The target is a helix-turn-helix domain from Bacillota.

Target sequence: MNINILKTLMEKENISMYRLSKLSGIENKSIWNIVNNKRKDPQISTVVKIAKALDLTNDEFAELCGYRKDD

Starting nanobody, numbered sequentially along the chain: QVQLQESGGGLVQAGGSLRLSCAASERRLSLYDVGWFRQAPGREREFLAQIEFLEDKTYYAESVKDRTTISRDNAKNTVYLEMNNLNADDTGIYFCAASTLGPTSRPEDYLYWGQGTQVTVSS

A model of the two together, with the target as the first chain:
Amino acid sequence: MNINILKTLMEKENISMYRLSKLSGIENKSIWNIVNNKRKDPQISTVVKIAKALDLTNDEFAELCGYRKDD
Amino acid sequence: QVQLQESGGGLVQAGGSLRLSCAASERRLSLYDVGWFRQAPGREREFLAQIEFLEDKTYYAESVKDRTTISRDNAKNTVYLEMNNLNADDTGIYFCAASTLGPTSRPEDYLYWGQGTQVTVSS
Repeated sequence: MNINILKTLMEKENISMYRLSKLSGIENKSIWNIVNNKRKDPQISTVVKIAKALDLTNDEFAELCGYRKDD
Repeated sequence: QVQLQESGGGLVQAGGSLRLSCAASERRLSLYDVGWFRQAPGREREFLAQIEFLEDKTYYAESVKDRTTISRDNAKNTVYLEMNNLNADDTGIYFCAASTLGPTSRPEDYLYWGQGTQVTVSS
């Protein structure tokens, strides 16, 4: 998961780690570890929970996952 | 970005009630805390009520709490404001707004605003 993209998406709407925790159902400490680069490769299920919590578009989800078709 | 549109304004007789709707598009309203404000001519926007993003916890301005109800219908992506026992001081433009900062009555904490709907209370 691209942490810089995650931070950008959160900052765009002033979404705190606490709000993301509540929206996603992911524990506060786990969100903190992800955002602060302590957990660099979360499970796909965790990434999907974050994406749904932020109501991401498919394009935003692809950027969050670091997916580029042309690579 | 959520886009907000108020409806349900118009002319109401004193002692009557209003029921306003704040419909959203582009994003789910359940992401946001949603507030209602109003603005009378020559005055600043006044906070009325807020419903929080998650557990639909509600907050009301003291001046209106006994006659005002805010509610959310996530299936319709809509937030409602009901206010009873209207008087001339309730005349103004009513705005819904979305925030991500939790409980707040400050207009500057709200990221997205509807265009407003006019409510006029006749004597």

All structures and changes in binding described here are computational predictions, with no laboratory measurement behind them.

## Variant 1: Across the three loops

The binder replacements are R28->Y/D33->G/L54->I/S99->R. In CDR1, R28 lies against target D55 and hydrogen-bonds to it through the backbone, while D33 forms a salt bridge with target R19. L54 in CDR2 rests on target K22, and S99 in CDR3 grazes R19.

The variant underperforms the starting design badly in silico and has no reliable pose. Removing an acid and adding a base beside the positive R19 is a plausible cause.

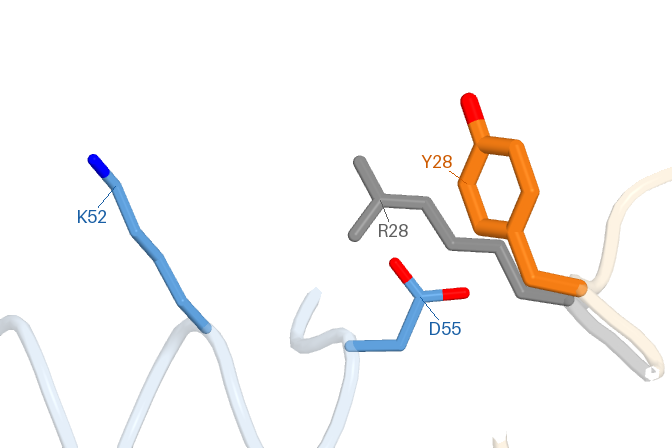
R28->Y near target K52 and D55, overlaid on the earlier pose, with the old side chain gray, the new one orange and target residues blue. Throughout, dashed lines are the polar contacts of just the one model drawn; the text counts only contacts that most of the models share.

## Variant 2: Both sides of target E13

Next comes R27->G/L31->I/G102->P/Y112->N. In CDR1, R27 pairs with target E13 and D55 and hydrogen-bonds to the backbone of target L54. L31 packs against target L23 and L54, its backbone bonding to R19. In CDR3, G102 skims R19, and Y112 packs against and hydrogen-bonds to E13.

In silico, this set underperforms by a wide margin, leaving the pose uncertain. E13 may suffer from losing its charged and aromatic partners together.

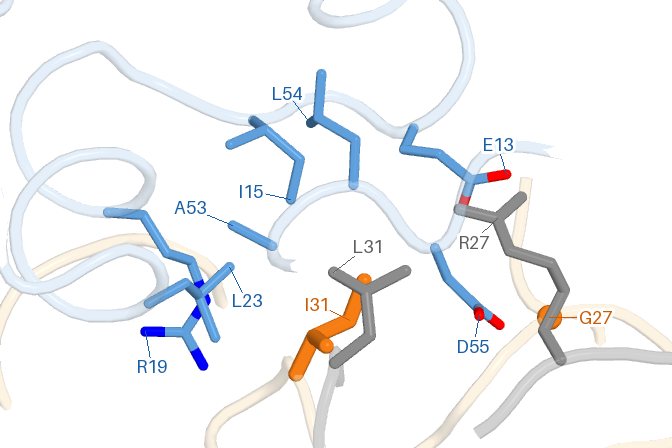
L31->I and R27->G with target E13, R19, L23, L54 and D55.

## Variant 3: Lysine and proline in CDR1

R27->K/Y32->P/L101->I/L111->T again alters the arginine that bridges target E13 and D55. Y32 hydrogen-bonds to E13 and, like L111 in CDR3, packs against it. L101 lightly touches target N14 and R19.

The variant heavily underperforms in silico, with no dependable placement. Lysine keeps the charge but lacks arginine's broad hydrogen-bonding group, and proline may distort the loop.

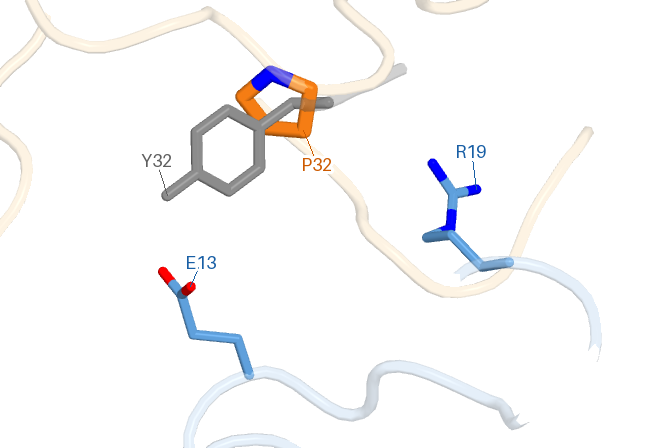
Y32->P near target E13 and R19, overlaid on the earlier pose.

## Variant 4: Aromatic rings in CDR1

S30->F/D33->Y replaces a serine that just reaches target L23 and the aspartate paired with target R19.

The pair underperforms sharply in silico, and no trustworthy pose emerges. Tyrosine cannot supply the lost negative charge, and either ring may crowd the interface.

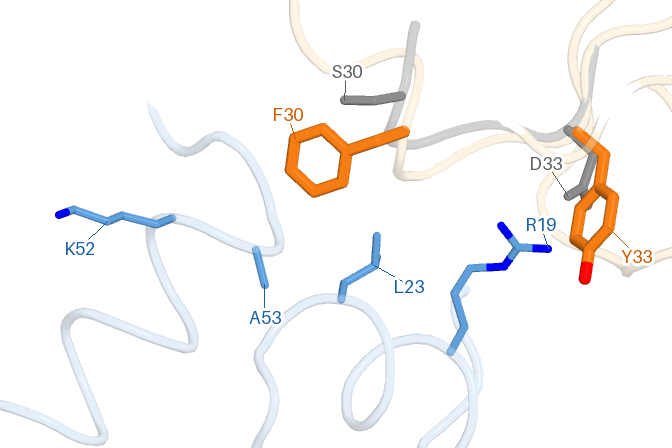
S30->F and D33->Y near target R19, L23, K52 and A53, overlaid on the earlier pose.

## Variant 5: Positions 30 and 111

In S30->R/L111->N, the outgoing serine brushes target L23 and the leucine leans on target E13.

This variant underperforms severely in silico and cannot be placed with confidence. Position 30 may have little room, or polar asparagine may cover E13's carbon stem less well than leucine.

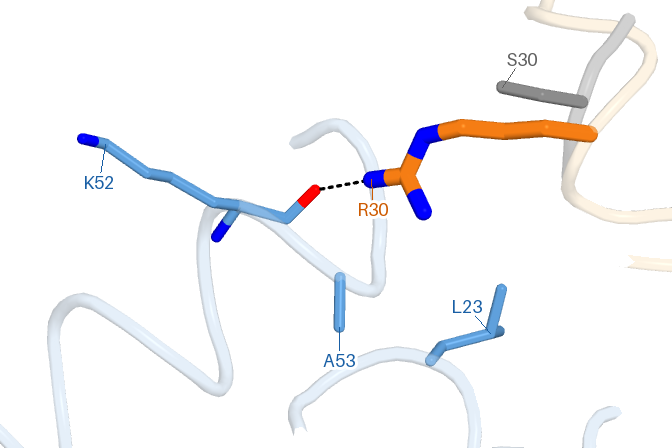
S30->R near target L23, K52 and A53.

## Variant 6: Moving an aspartate

D33->Y/L101->D removes the salt-bridge partner of target R19 and puts an acid in CDR3, where L101 grazes target N14 and R19.

It underperforms in silico, again without a reliable pose. An acid at 101 apparently does not substitute for one at 33.

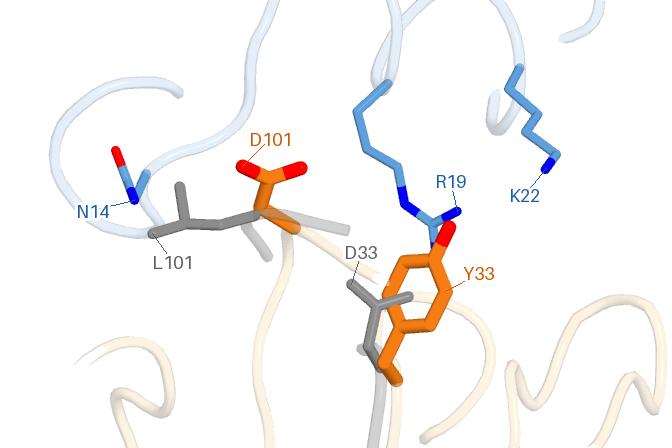
D33->Y and L101->D near target N14, R19 and K22.

## Variant 7: Small changes in size

L54->V/G102->A shortens the binder leucine resting on target K22 and adds a methyl group to the glycine skimming R19.

The variant underperforms greatly in silico, its pose unresolved. Valine may fall short of K22, or CDR3 may need glycine's flexibility, which the earlier proline also removed.

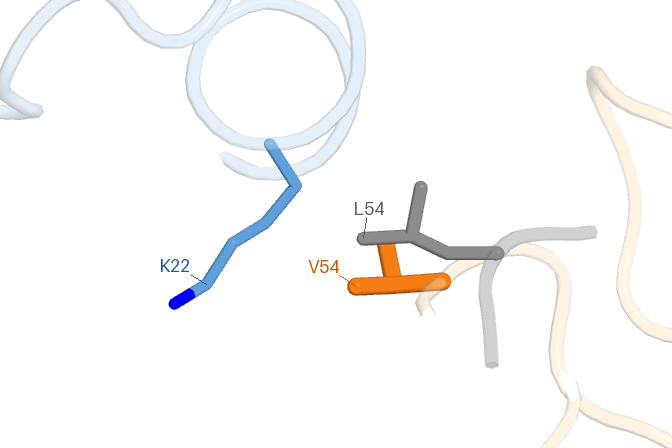
L54->V beside target K22.

## Variant 8: Related side chains in CDR1

R28->K/Y32->F changes the arginine lying against target D55 and removes the hydroxyl from the tyrosine that hydrogen-bonds to target E13.

This variant outperforms the starting design in silico and becomes the working design. K28 keeps the packing and backbone bond to D55, while F32 still packs against E13. The tyrosine's hydrogen bond seems dispensable, though the contacts do not explain the gain.

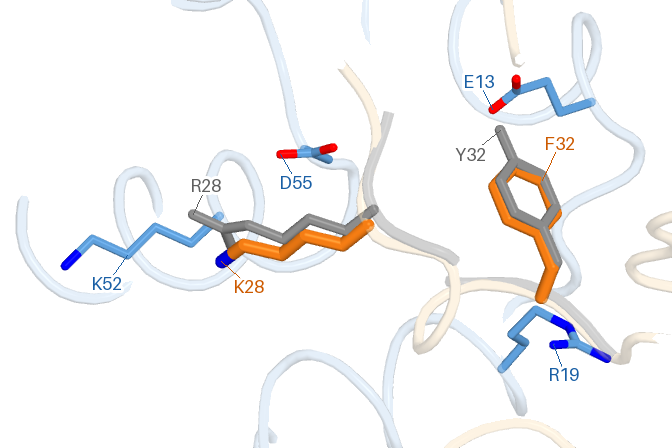
Y32->F and R28->K with target E13, R19, K52 and D55.

## Variant 9: Aromatics in CDR2 and CDR3

F53->Q/Y112->W replaces the CDR2 ring spanning target R19, K22 and L23, and the tyrosine that packs against and bonds to E13.

In silico, it underperforms the working design by far, with no credible pose. Tryptophan is bulkier and lacks the hydroxyl, so it may fit E13 poorly, though the glutamine could also contribute.

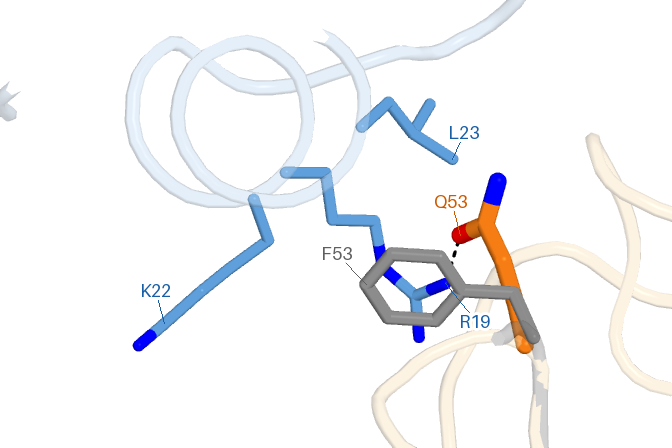
F53->Q near target R19, K22 and L23.

## Variant 10: Positions 28 and 57

K28->R/K57->S restores arginine where lysine packs against and backbone-bonds to target D55. K57 in CDR2 has no steady target contact.

The variant roughly matches the working design in silico and is not kept. R28 adds a salt bridge to D55 and a hydrogen bond to the backbone of target K52, while S57 makes no lasting contact. Either base seems acceptable at 28, hinting that F32 supplied the earlier gain.

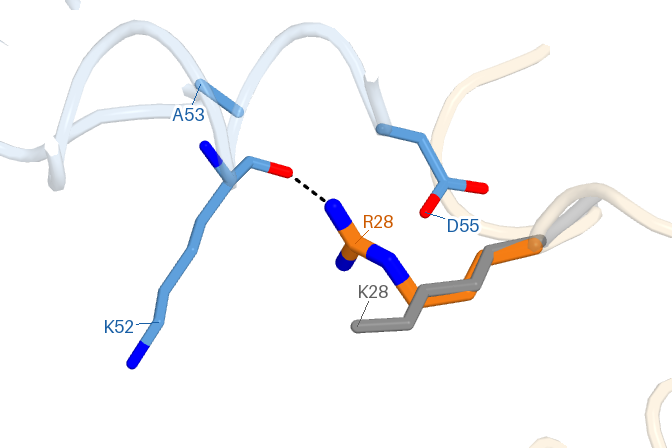
K28->R with target K52, A53 and D55.

## Variant 11: Residues packed against target E13

F32->Y/L111->E changes two binder side chains that lie against target E13.

The result underperforms drastically in silico, and the pose becomes unreliable. Y32 was compatible with a defined pose at the start, so suspicion falls mainly on E111, which probably repels E13.

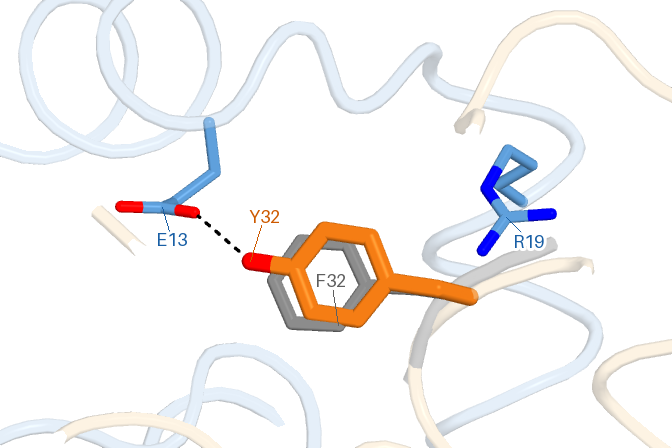
F32->Y near target E13 and R19.

## Variant 12: Trimming hydrophobic side chains

L31->V/F53->G shrinks the leucine touching target L23 and L54 and removes the ring covering target R19, K22 and L23.

The trimmed variant outperforms in silico and is the new working design. V31 keeps only the backbone bond to R19, which G53 hardly touches. Elsewhere, the backbone of binder Q1 bonds to target E13, binder T100 packs against target I15, and R27 trades its D55 salt bridge for a bond to that residue's backbone. Less bulk may let the binder settle differently, though neither replacement is tested alone.

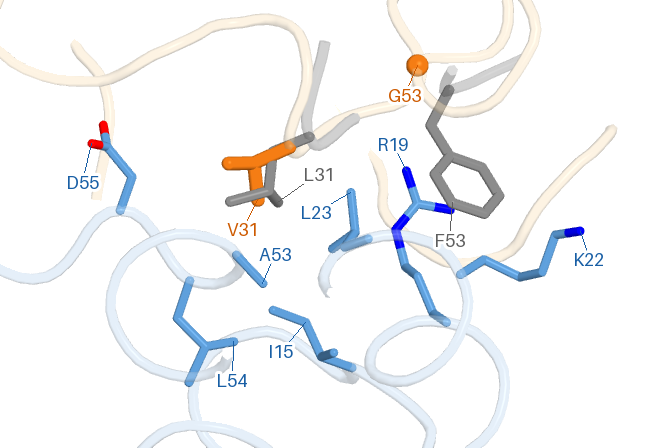
L31->V and F53->G with target I15, R19, K22, L23 and L54.

## Variant 13: Positions 55 and 103

E55->D/P103->R shortens a CDR2 glutamate that forms a salt bridge with target K22, and replaces a CDR3 proline with no steady target contact.

The variant is about level with the working design in silico and is set aside. Neither new residue holds a contact, suggesting that the K22 salt bridge contributes little.

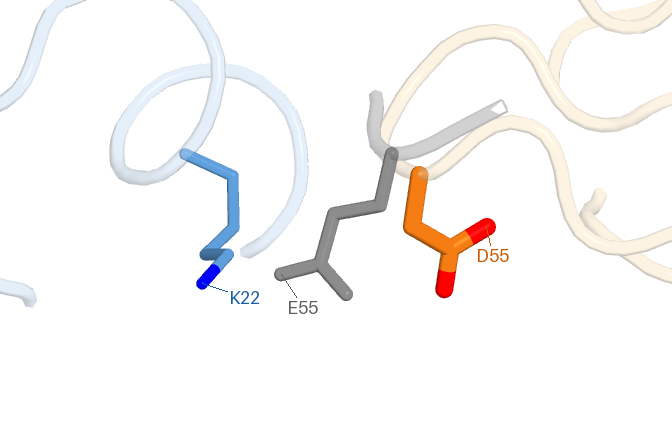
E55->D beside target K22.

## Variant 14: Positions 27 and 112

R27->A/Y112->L removes the arginine that pairs with target E13 and bonds to the backbones of target L54 and D55. It also removes the tyrosine bonded to E13.

This combination underperforms steeply in silico, giving no convincing pose. Neither new side chain can hydrogen-bond, which probably leaves the E13 carboxylate poorly satisfied.

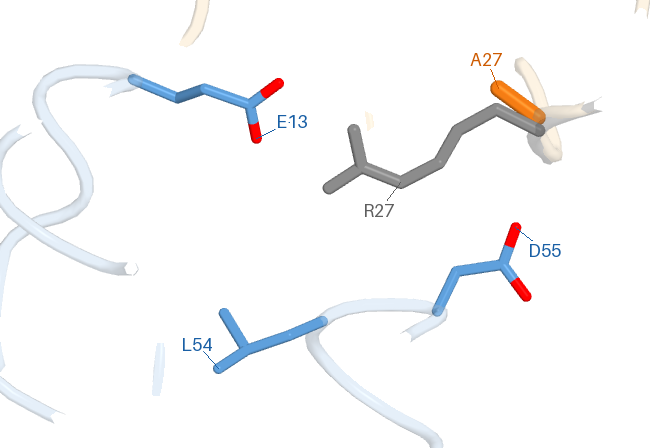
R27->A near target E13, L54 and D55, overlaid on the earlier pose.

## Variant 15: Reworking CDR2

The replacements are E52->N/L54->I/E55->D/P103->R. Binder L54 now packs against target R19, K22 and L23, and E55 pairs with K22. E52 and P103 have no steady target contacts.

The variant outperforms the working design in silico and takes its place. I54 packs against R19 and K22 but leaves L23, and the other new residues make no lasting contact. Since E55->D/P103->R changed little alone, the gain probably involves N52 or I54, although the contacts do not show how.

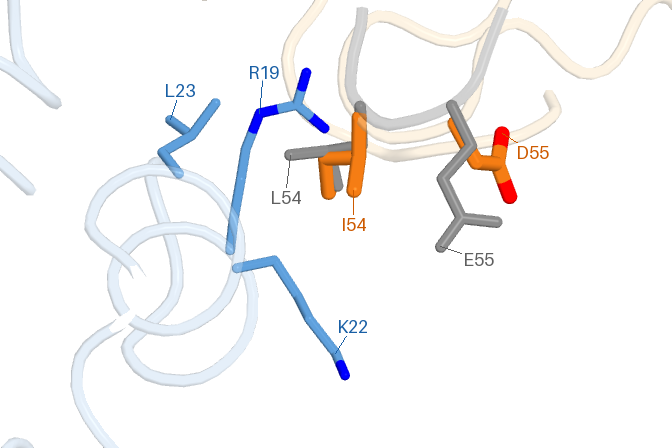
L54->I and E55->D with target R19, K22 and L23.

## Variant 16: Histidine and leucine in CDR1

R27->H/F32->L replaces the arginine linking target E13, L54 and D55, and the ring packed against E13.

In silico, the variant underperforms by a large margin. H27 packs against and hydrogen-bonds to E13, but loses the salt bridge and the reach to target L54 and D55. L32 only brushes target E13, I15 and R19. Binder K28 shifts from D55 to target E13 and E60, S30 bonds to D55, and the bonds of Q1 and T100 to E13 disappear. The shorter side chains apparently let the binder slip into a less favorable position.

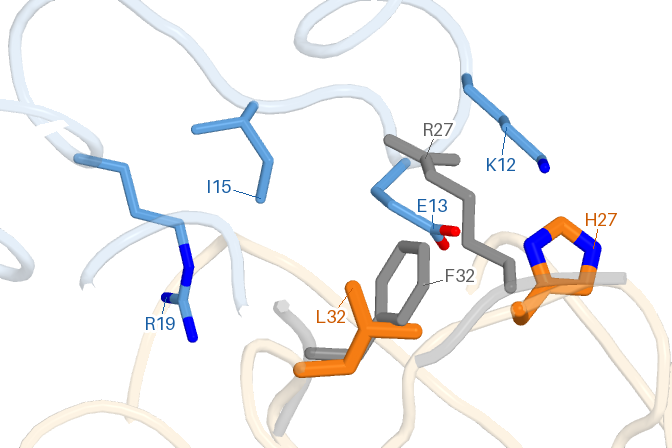
R27->H and F32->L with target K12, E13, I15 and R19, the old binder overlaid on the new pose.

## What the target asks of a binder

The best design is variant 15, carrying R28->K/L31->V/Y32->F/E52->N/F53->G/L54->I/E55->D/P103->R. It far outperforms the starting design in silico, with a confidently predicted interface.

Final sequence: QVQLQESGGGLVQAGGSLRLSCAASERKLSVFDVGWFRQAPGREREFLAQINGIDDKTYYAESVKDRTTISRDNAKNTVYLEMNNLNADDTGIYFCAASTLGRTSRPEDYLYWGQGTQVTVSS

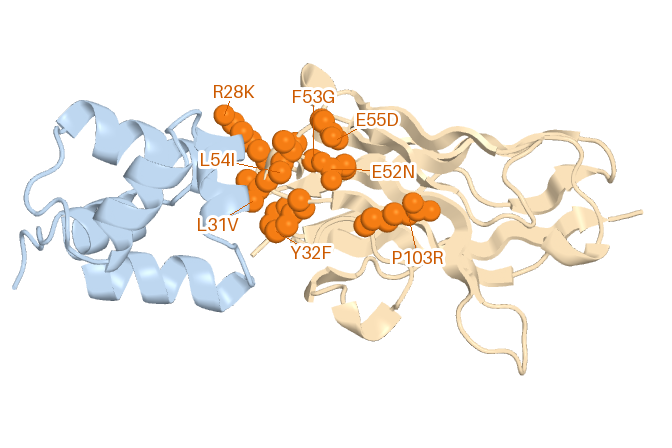
The final complex, with the target pale blue, the binder pale orange and side chains that differ from the start as orange spheres.

The predictions favor a binder organized around two charged residues on the target's helices, E13 and R19. For E13, they favor arginine at binder position 27, which also reaches the backbone of target L54 and D55, with F32, L111 and Y112 packed alongside. For R19, they favor aspartate at 33, supported by the backbone of V31 and by T100, which also contacts target E13, N14 and I15.

Lysine or arginine suits position 28, beside target D55. Small residues at 31 and 53 are favored together, and isoleucine at 54 fits against R19 and K22. A salt bridge to K22 appears optional.

The predictions discourage replacing R27, D33, G102 or Y112, making position 111 polar or acidic, enlarging S30, and losing the ring at 32. Each of these changes comes paired with others, so the individual effects remain inferences.